The target is a eumetazoan arginosuccinate synthase-like N-terminal domain-containing protein: MAEPPCKKPNKDGEPQIVVLAYSGGLDTSCILLWLIEQGYDVIAYTADVGQDDDFEEIRTKALKVGAKKVIHSSEVAQST

The starting design is a 90-residue minibinder: SVRVDLGPGYELAKSRAKSPELRAMVRDIEARMASLAPKFAAVFDEDRRRGSDEFSPTEWAKLRPISVEMDQLMRDNMEFQARVRAAANQ

The predicted pose of the binder on its target:
């Protein structure tokens, strides 16, 4: 039997938001999808941790899985 | 409301952190997640209702100091997990 249905929106009807530390890897992508299935709005957060990752590829993957928005720490610095 | 999720590995490392030093790291990380959540919420709640795919310039400006704190938390989580693994090998 499944757990009680996914977390419903907050009392004012808005979905609860999760900021997920997202690497673009399979395990974080699975967590992202699971949170979406539970009814959360997920904002994927990626940080520069000294890796030579392609942030645009990670951004595209997160959005394709269903993240509402993606925050990259380098993008925050340049977006103003 | 907003919740911060540090992704895979944190909960396992938290459950395995036994020493006083490691437990202190858990408490620090948890306090910082709790501190960040309302800061993110202040940015997200007012503008989320617009349904936009992108944050506004004002929201990006507010996110800048939050992202400094979040980046450091994520780095400290990596260090925490590495220390838990090292302790398990003793």

The site comprises target strand residues Gln16 to Ala21, Ile43, Tyr45, Lys69 and Ile71, with adjoining loops and helices. The binder's first strand pairs with the backbone of target Ile17, Val19 and Ala21, while its second and third helices cover a largely hydrophobic surface extending to target Val76.

All structures and binding outcomes here are computed predictions, not measurements. Each round is compared with the parent sequence, the best design up to that point. Residues belong to the binder unless marked as the target's.

Round 1 computes p.Asp5Val, p.Arg49Lys and p.Trp60Phe against the parent sequence; the prediction is flat for binding. On the strand, Val5 keeps the backbone pairing and adds contact with target Val18. In the third helix, the smaller Phe60 retains target Val76 and Ser79 but loses target Glu75. Position 49 lies off the interface. Nothing is carried forward.

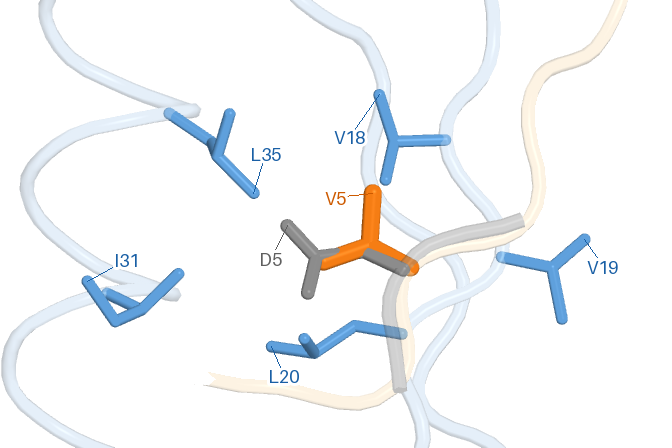
Replacement p.Asp5Val near target Val18 and Leu20, with the old side chain gray, the new one orange and target residues blue. In every panel, a dashed line is a polar contact in that particular model; the discussion ignores those that don't recur across predictions.

In round 2, the variant with p.Val4Phe, p.Asp5Lys and p.Met74Val is predicted to be affinity-lowering. Phe4 and Lys5 add strand contact with target Val19 and Val18, respectively. In the third helix, Val74 gains target Val49 but gives up target Ala21 and Tyr45, suggesting that methionine's reach matters.

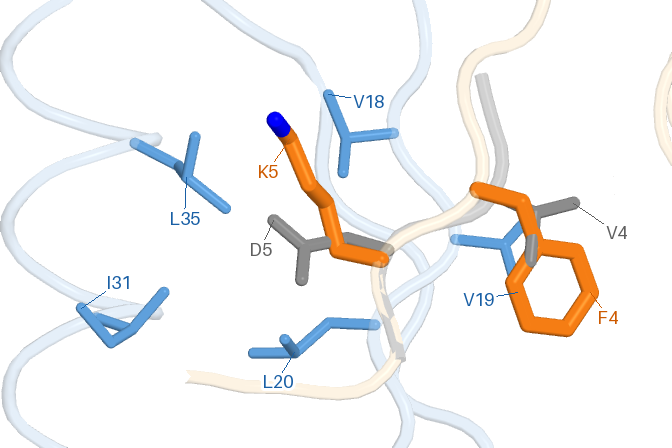
Replacements p.Asp5Lys and p.Val4Phe beside target Val18, Val19 and Leu20.

Round 3 introduces p.Ser1Gln, p.Leu6Met and p.Arg49Asn, which here keep modelled binding steady. Gln1 rests against target Gln16 instead of hydrogen bonding to it, and stays paired with target Ile17. The other two positions remain peripheral, and the parent sequence stands.

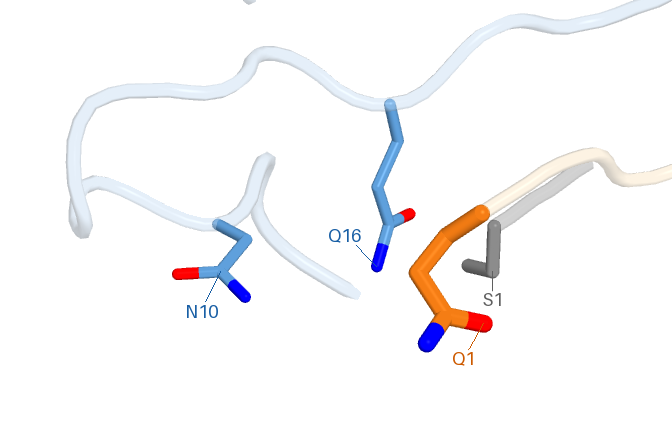
Replacement p.Ser1Gln with target Asn10 and Gln16.

Once p.Asp5Gln, p.Met70Asp, p.Asp71His and p.Met78Gln are introduced in round 4, the design becomes a far weaker predicted binder. His71 loses the hydrogen bonds that aspartate makes from the third helix to target Tyr45 and Ser73, and Asp70 sets a charge against that tyrosine. Both plausibly outweigh the glutamines' new contacts with target Val18 and Val49.

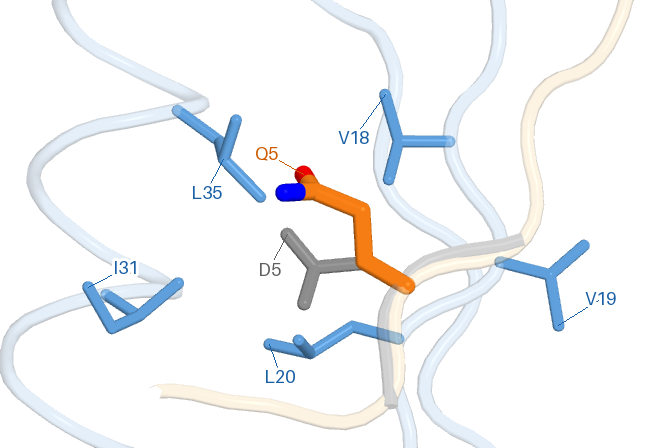
Replacement p.Asp5Gln beside target Val18, Val19 and Leu20.

Round 5 computes p.Asp5Ser, p.Trp60Met and p.Arg64Lys against the parent sequence; the prediction is positive for binding. Ser5 preserves strand pairing while removing a charge beside target Leu20. Met60 keeps target Val76 and Ser79, and Lys64 trades contact with target Val76 for a hydrogen bond to target Thr80. Asp53 also gains a backbone hydrogen bond to target Lys69. No replacement can be credited alone, and all three enter the parent sequence.

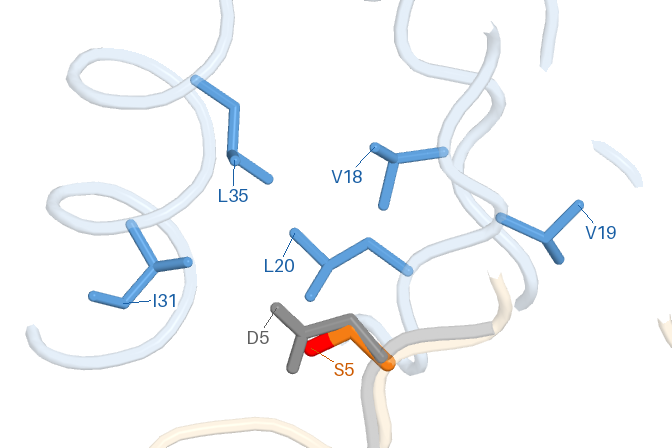
Replacement p.Asp5Ser near target Val18, Leu20 and Ile31.

In round 6, the variant with p.Val2Arg, p.Phe44Met and p.Ser67Ala is predicted to be affinity-lowering. From the second helix, Phe44 spans target Ile17, Val19, Ile43 and Ile71, whereas methionine reaches only target Ile17 and Ile43. Arg2 largely withdraws from target Ile17, Ser1 comes unpaired, and Ala67 loses side-chain contact with target Tyr45. Thinner hydrophobic cover and a frayed strand are likely causes.

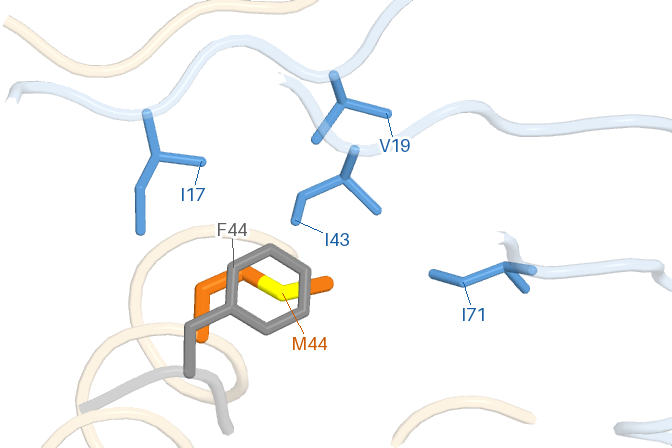
Replacement p.Phe44Met among target Ile17, Val19, Ile43 and Ile71.

Round 7 introduces p.Val2Ala, p.Arg48Met, p.Leu63Phe and p.Lys64Asn, which here lower modelled binding. In the second helix, Met48 meets target Lys69 but gives up arginine's salt bridge to target Glu14 and hydrogen bond to target Pro15. The shorter Asn64 loses target Thr80. Ala2 and Phe63 keep their partners, so the polar losses may contribute.

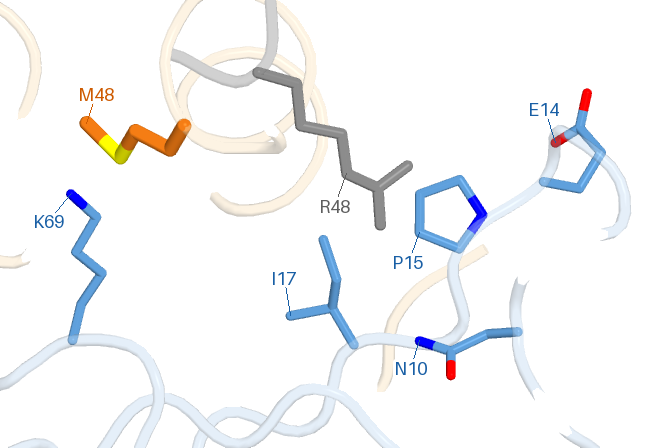
Replacement p.Arg48Met with target Glu14, Pro15, Ile17 and Lys69.

Once p.Val4Glu, p.Phe40Leu and p.Phe44Glu are introduced in round 8, the design becomes a far weaker predicted binder. It cannot be placed reliably on the target, so its contacts are unknown. In the parent sequence all three positions lie by target Val19, and Phe40 also covers target Tyr45. Carboxylates probably suit this nonpolar patch poorly.

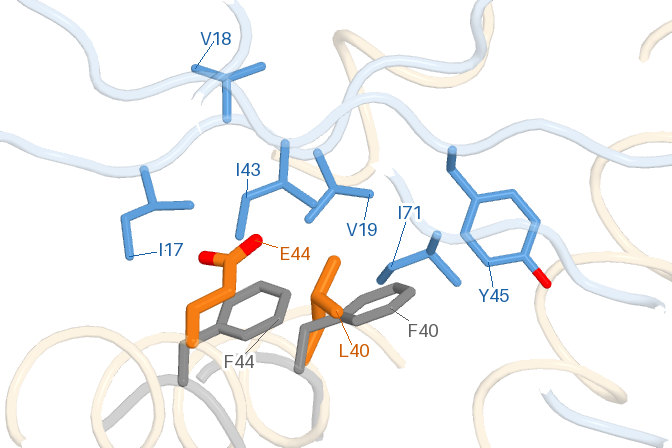
Replacements p.Phe44Glu and p.Phe40Leu, overlaid on the parent's pose, near target Val19, Ile43 and Tyr45.

Round 9 computes p.Arg48Val, p.Leu63Val and p.Ser67Leu against the parent sequence; the prediction is strongly negative for binding. Val48 lies against target Ile17 and Ile43 without arginine's polar bonds. Val63 no longer reaches target Ile71, which the larger Leu67 now contacts. Phe40 loses target Tyr45 and Met60 loses target Val76, suggesting that bulk at position 67 displaces the helices.

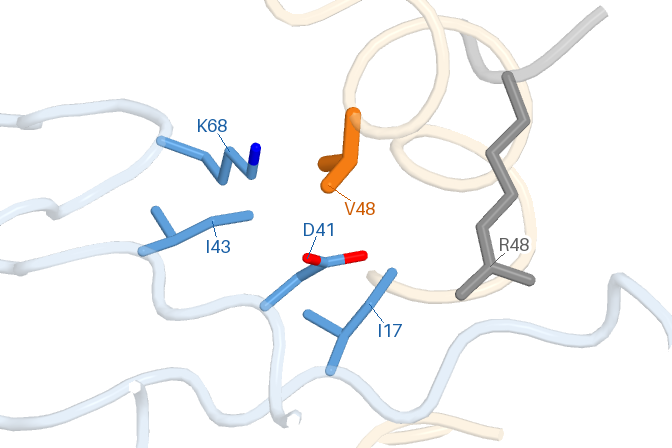
Replacement p.Arg48Val near target Ile17 and Ile43, with the parent overlaid on the new pose.

In round 10, the variant with p.Arg3Phe, p.Leu6Gly and p.Phe55Leu is predicted to be sharply affinity-lowering. Phe3 stays paired and adds target Pro5, but loop residue Leu55 loses target Ile71 and only grazes target Lys69. Gly6 may loosen the end of the strand. Phe44 also separates from target Ile17 and Val19, pointing to a wider disturbance.

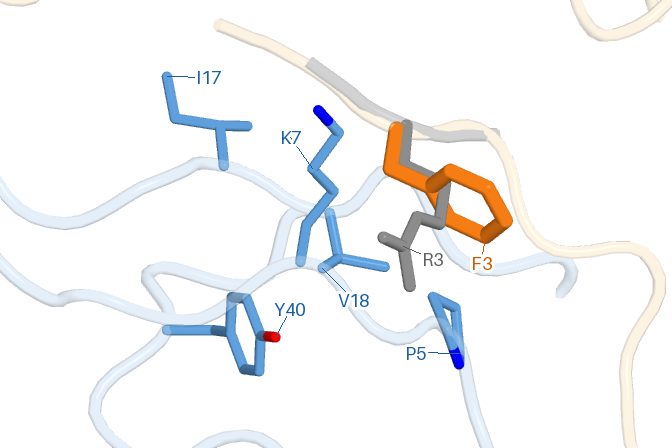
Replacement p.Arg3Phe with target Pro5, Ile17 and Val18.

Round 11 introduces p.Leu6Tyr, p.Phe40Tyr and p.Ser67Glu, which here greatly lower modelled binding. The complex is too uncertain for contacts to be assigned. Ser67 sits close to target Tyr45 and Val76, where glutamate may be too large and too charged, and Tyr40 could bury a hydroxyl near target Val19.

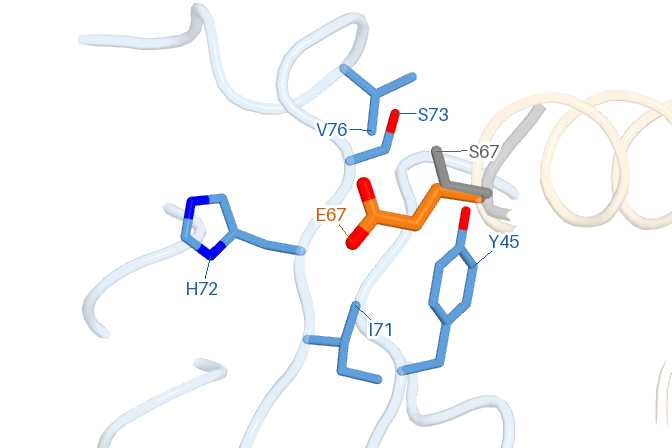
Replacement p.Ser67Glu near target Tyr45, Ser73 and Val76.

Once p.Lys64Arg, p.Met70Phe and p.Asp71Glu are introduced in round 12, the design becomes a far weaker predicted binder. Arg64 bonds to the target backbone at Val76 and Ser79. Glu71 keeps the hydrogen bond to target Tyr45 but not that to target Ser73. Phe70 still meets the tyrosine, which loses its contact with Phe40 and its bond to the Ser67 backbone, so the larger side chains may crowd it.

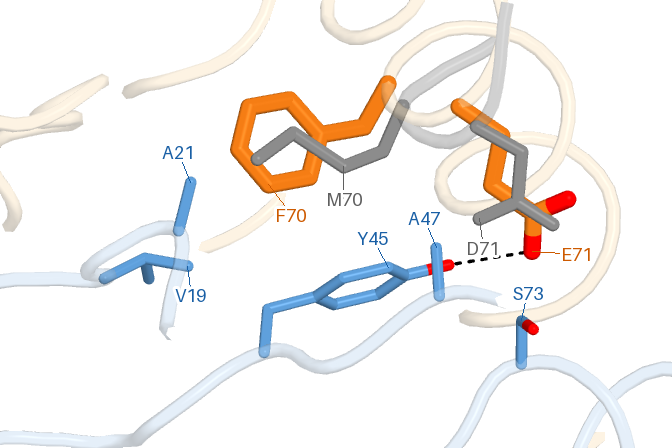
Replacements p.Asp71Glu and p.Met70Phe around target Tyr45, Ala47 and Ser73.

Round 13 computes p.Leu6Phe, p.Pro8Leu, p.Phe40Met and p.Phe55Tyr against the parent sequence; the prediction is strongly negative for binding. Phe6 settles against target Ala21 and Met40 retains its partners. However, Leu8 leaves target Asp27 and Ile31 for target Met1, Tyr55 loses target Ile71, and Ser1 comes unpaired. These scattered losses probably add up.

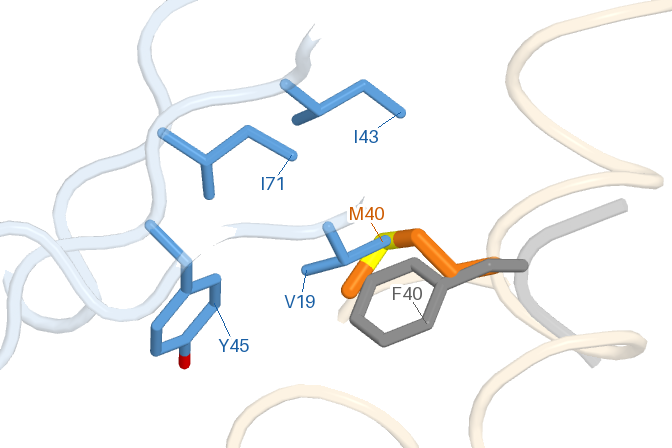
Replacement p.Phe40Met among target Val19, Ile43, Tyr45 and Ile71.

In round 14, the variant with p.Pro8Arg, p.Phe44Met, p.Lys64Leu and p.Asp71Leu is predicted to be sharply affinity-lowering. Arg8 loses target Asp27, and Met44 again misses target Val19 and Ile71. Leucine side chains cannot supply the hydrogen bonds from position 64 to target Thr80 or from position 71 to target Tyr45 and Ser73. Both hydrophobic and polar anchoring appear to suffer.

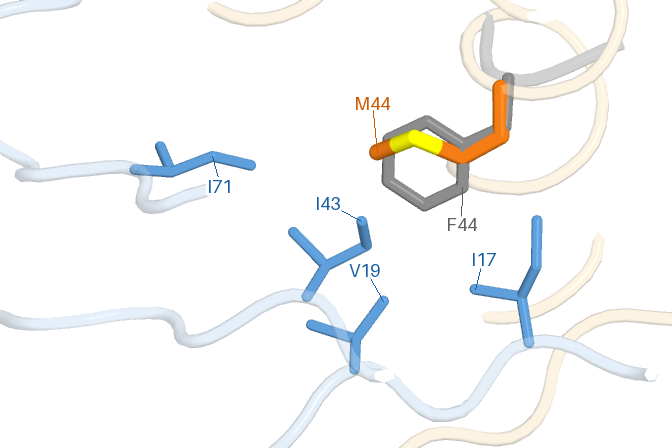
Replacement p.Phe44Met with target Ile17, Val19, Ile43 and Ile71.

Round 15 introduces p.Arg3Leu, p.Ser5Phe, p.Phe44His and p.Arg75Thr, which here lower modelled binding. The strand stays paired, and Phe5 gains target Pro4, Pro5, Leu20 and Ile31, while position 75 gives up only a marginal contact. The more polar His44 loses target Val19 and Ile71, a cost that the added contacts apparently do not repay.

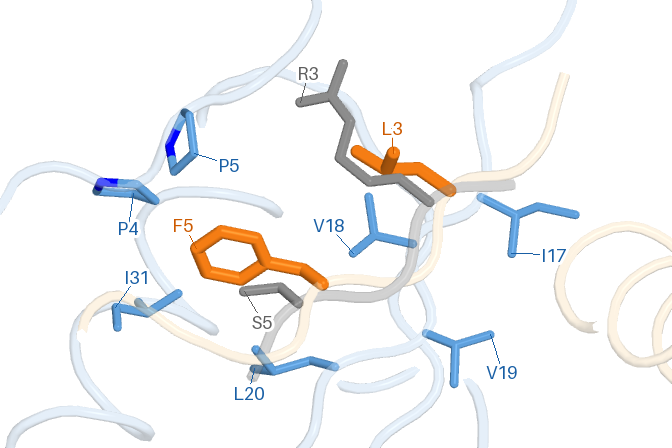
Replacements p.Ser5Phe and p.Arg3Leu near target Pro4, Pro5, Leu20 and Ile31.

Once p.Ser15Arg, p.Asp47Arg, p.Ser67Ala and p.Glu69Ala are introduced in round 16, the design becomes a tighter predicted binder. Ala67 keeps the backbone hydrogen bond to target Tyr45 and the contact with target Val76. Arg15 only brushes target Met1, Ala69 lies off the interface, and positions 47 and 48 lose their salt bridges to target Lys69 and Glu14, respectively. The contacts do not explain the gain, although the alanines may stabilize the third helix. All four replacements enter the parent sequence.

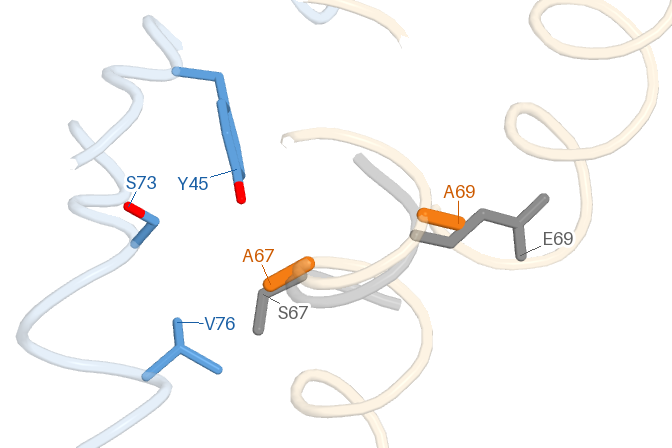
Replacements p.Ser67Ala and p.Glu69Ala with target Tyr45, Ser73 and Val76.

Round 17 computes p.Ile29Met, p.Arg48Ala and p.Ser52Ala against the parent sequence; the prediction is flat for binding. Positions 29 and 52 have no lasting target partner before or after. Ala48 gives up target Pro15, so arginine seems dispensable in this background. The parent sequence is retained.

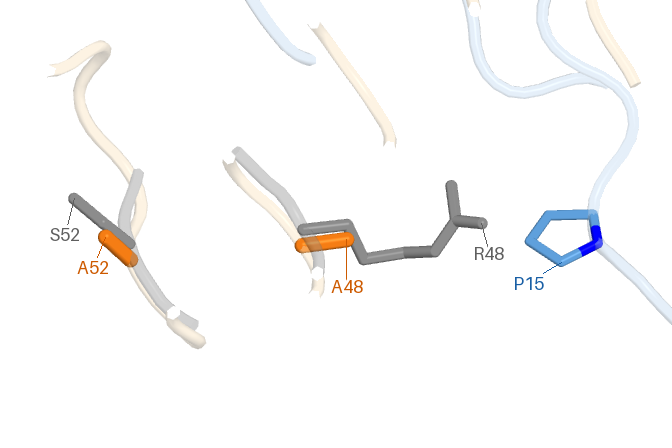
Replacements p.Arg48Ala and p.Ser52Ala with target Pro15.

In round 18, the variant with p.Arg3Glu, p.Gly7Pro, p.Arg48Glu and p.Met74Ile is predicted to be affinity-lowering. Glu3 stays paired, Pro7 gains target Ala21, and Glu48 loses target Pro15. Branched Ile74, like valine earlier, falls short of target Tyr45. That may account for the decline, though the charge reversals could contribute.

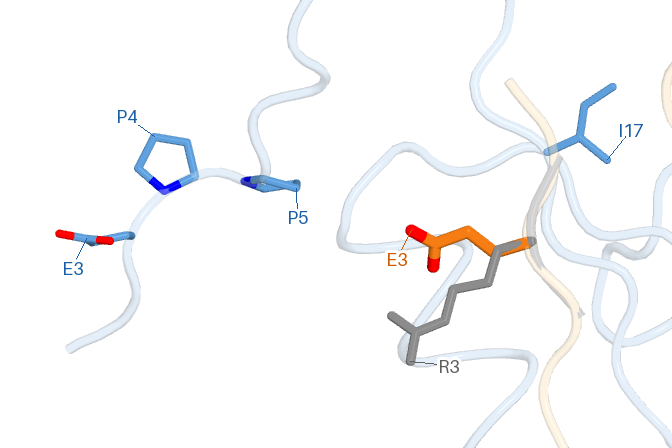
Replacement p.Arg3Glu near target Glu3, Pro4, Pro5 and Ile17.

The best predicted design comes from round 16 and carries p.Asp5Ser, p.Ser15Arg, p.Asp47Arg, p.Trp60Met, p.Arg64Lys, p.Ser67Ala and p.Glu69Ala: SVRVSLGPGYELAKRRAKSPELRAMVRDIEARMASLAPKFAAVFDERRRRGSDEFSPTEMAKLKPIAVAMDQLMRDNMEFQARVRAAANQ

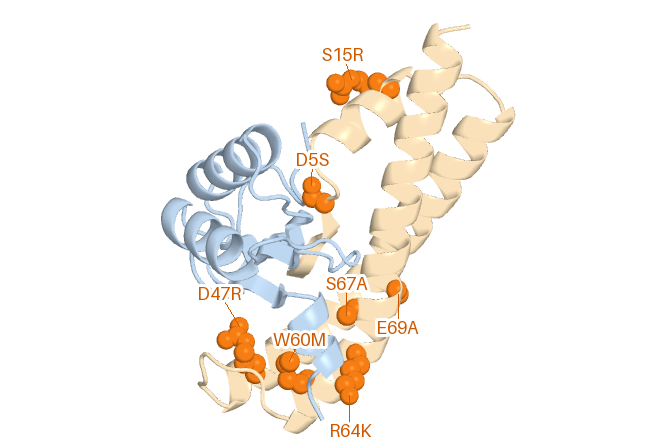
The whole final complex, with the target pale blue, the binder pale orange and side chains that differ from the start as orange spheres.

Because replacements always come in groups, preferences at single positions are inferences. The predictions favor a strand whose positions 1, 3 and 5 pair with the target backbone, an arrangement that survives varied side chains, with Val2 against target Ile17 and Pro8 against target Ile31. They favor phenylalanine at positions 40, 44 and 55, together with Leu63, over the target's hydrophobic strands. Around target Tyr45, they favor a small residue at 67, flexible methionines at 70 and 74, and Asp71, which also hydrogen bonds to target Ser73. Met60 and Lys64 suit the edge near target Val76.

The predictions disfavor charge over the hydrophobic patch, smaller or more polar substitutes for Phe44, bulk at 67, branching at 74 and loss of Asp71. In these models, extra contacts along the strand do not make up for weakening that core.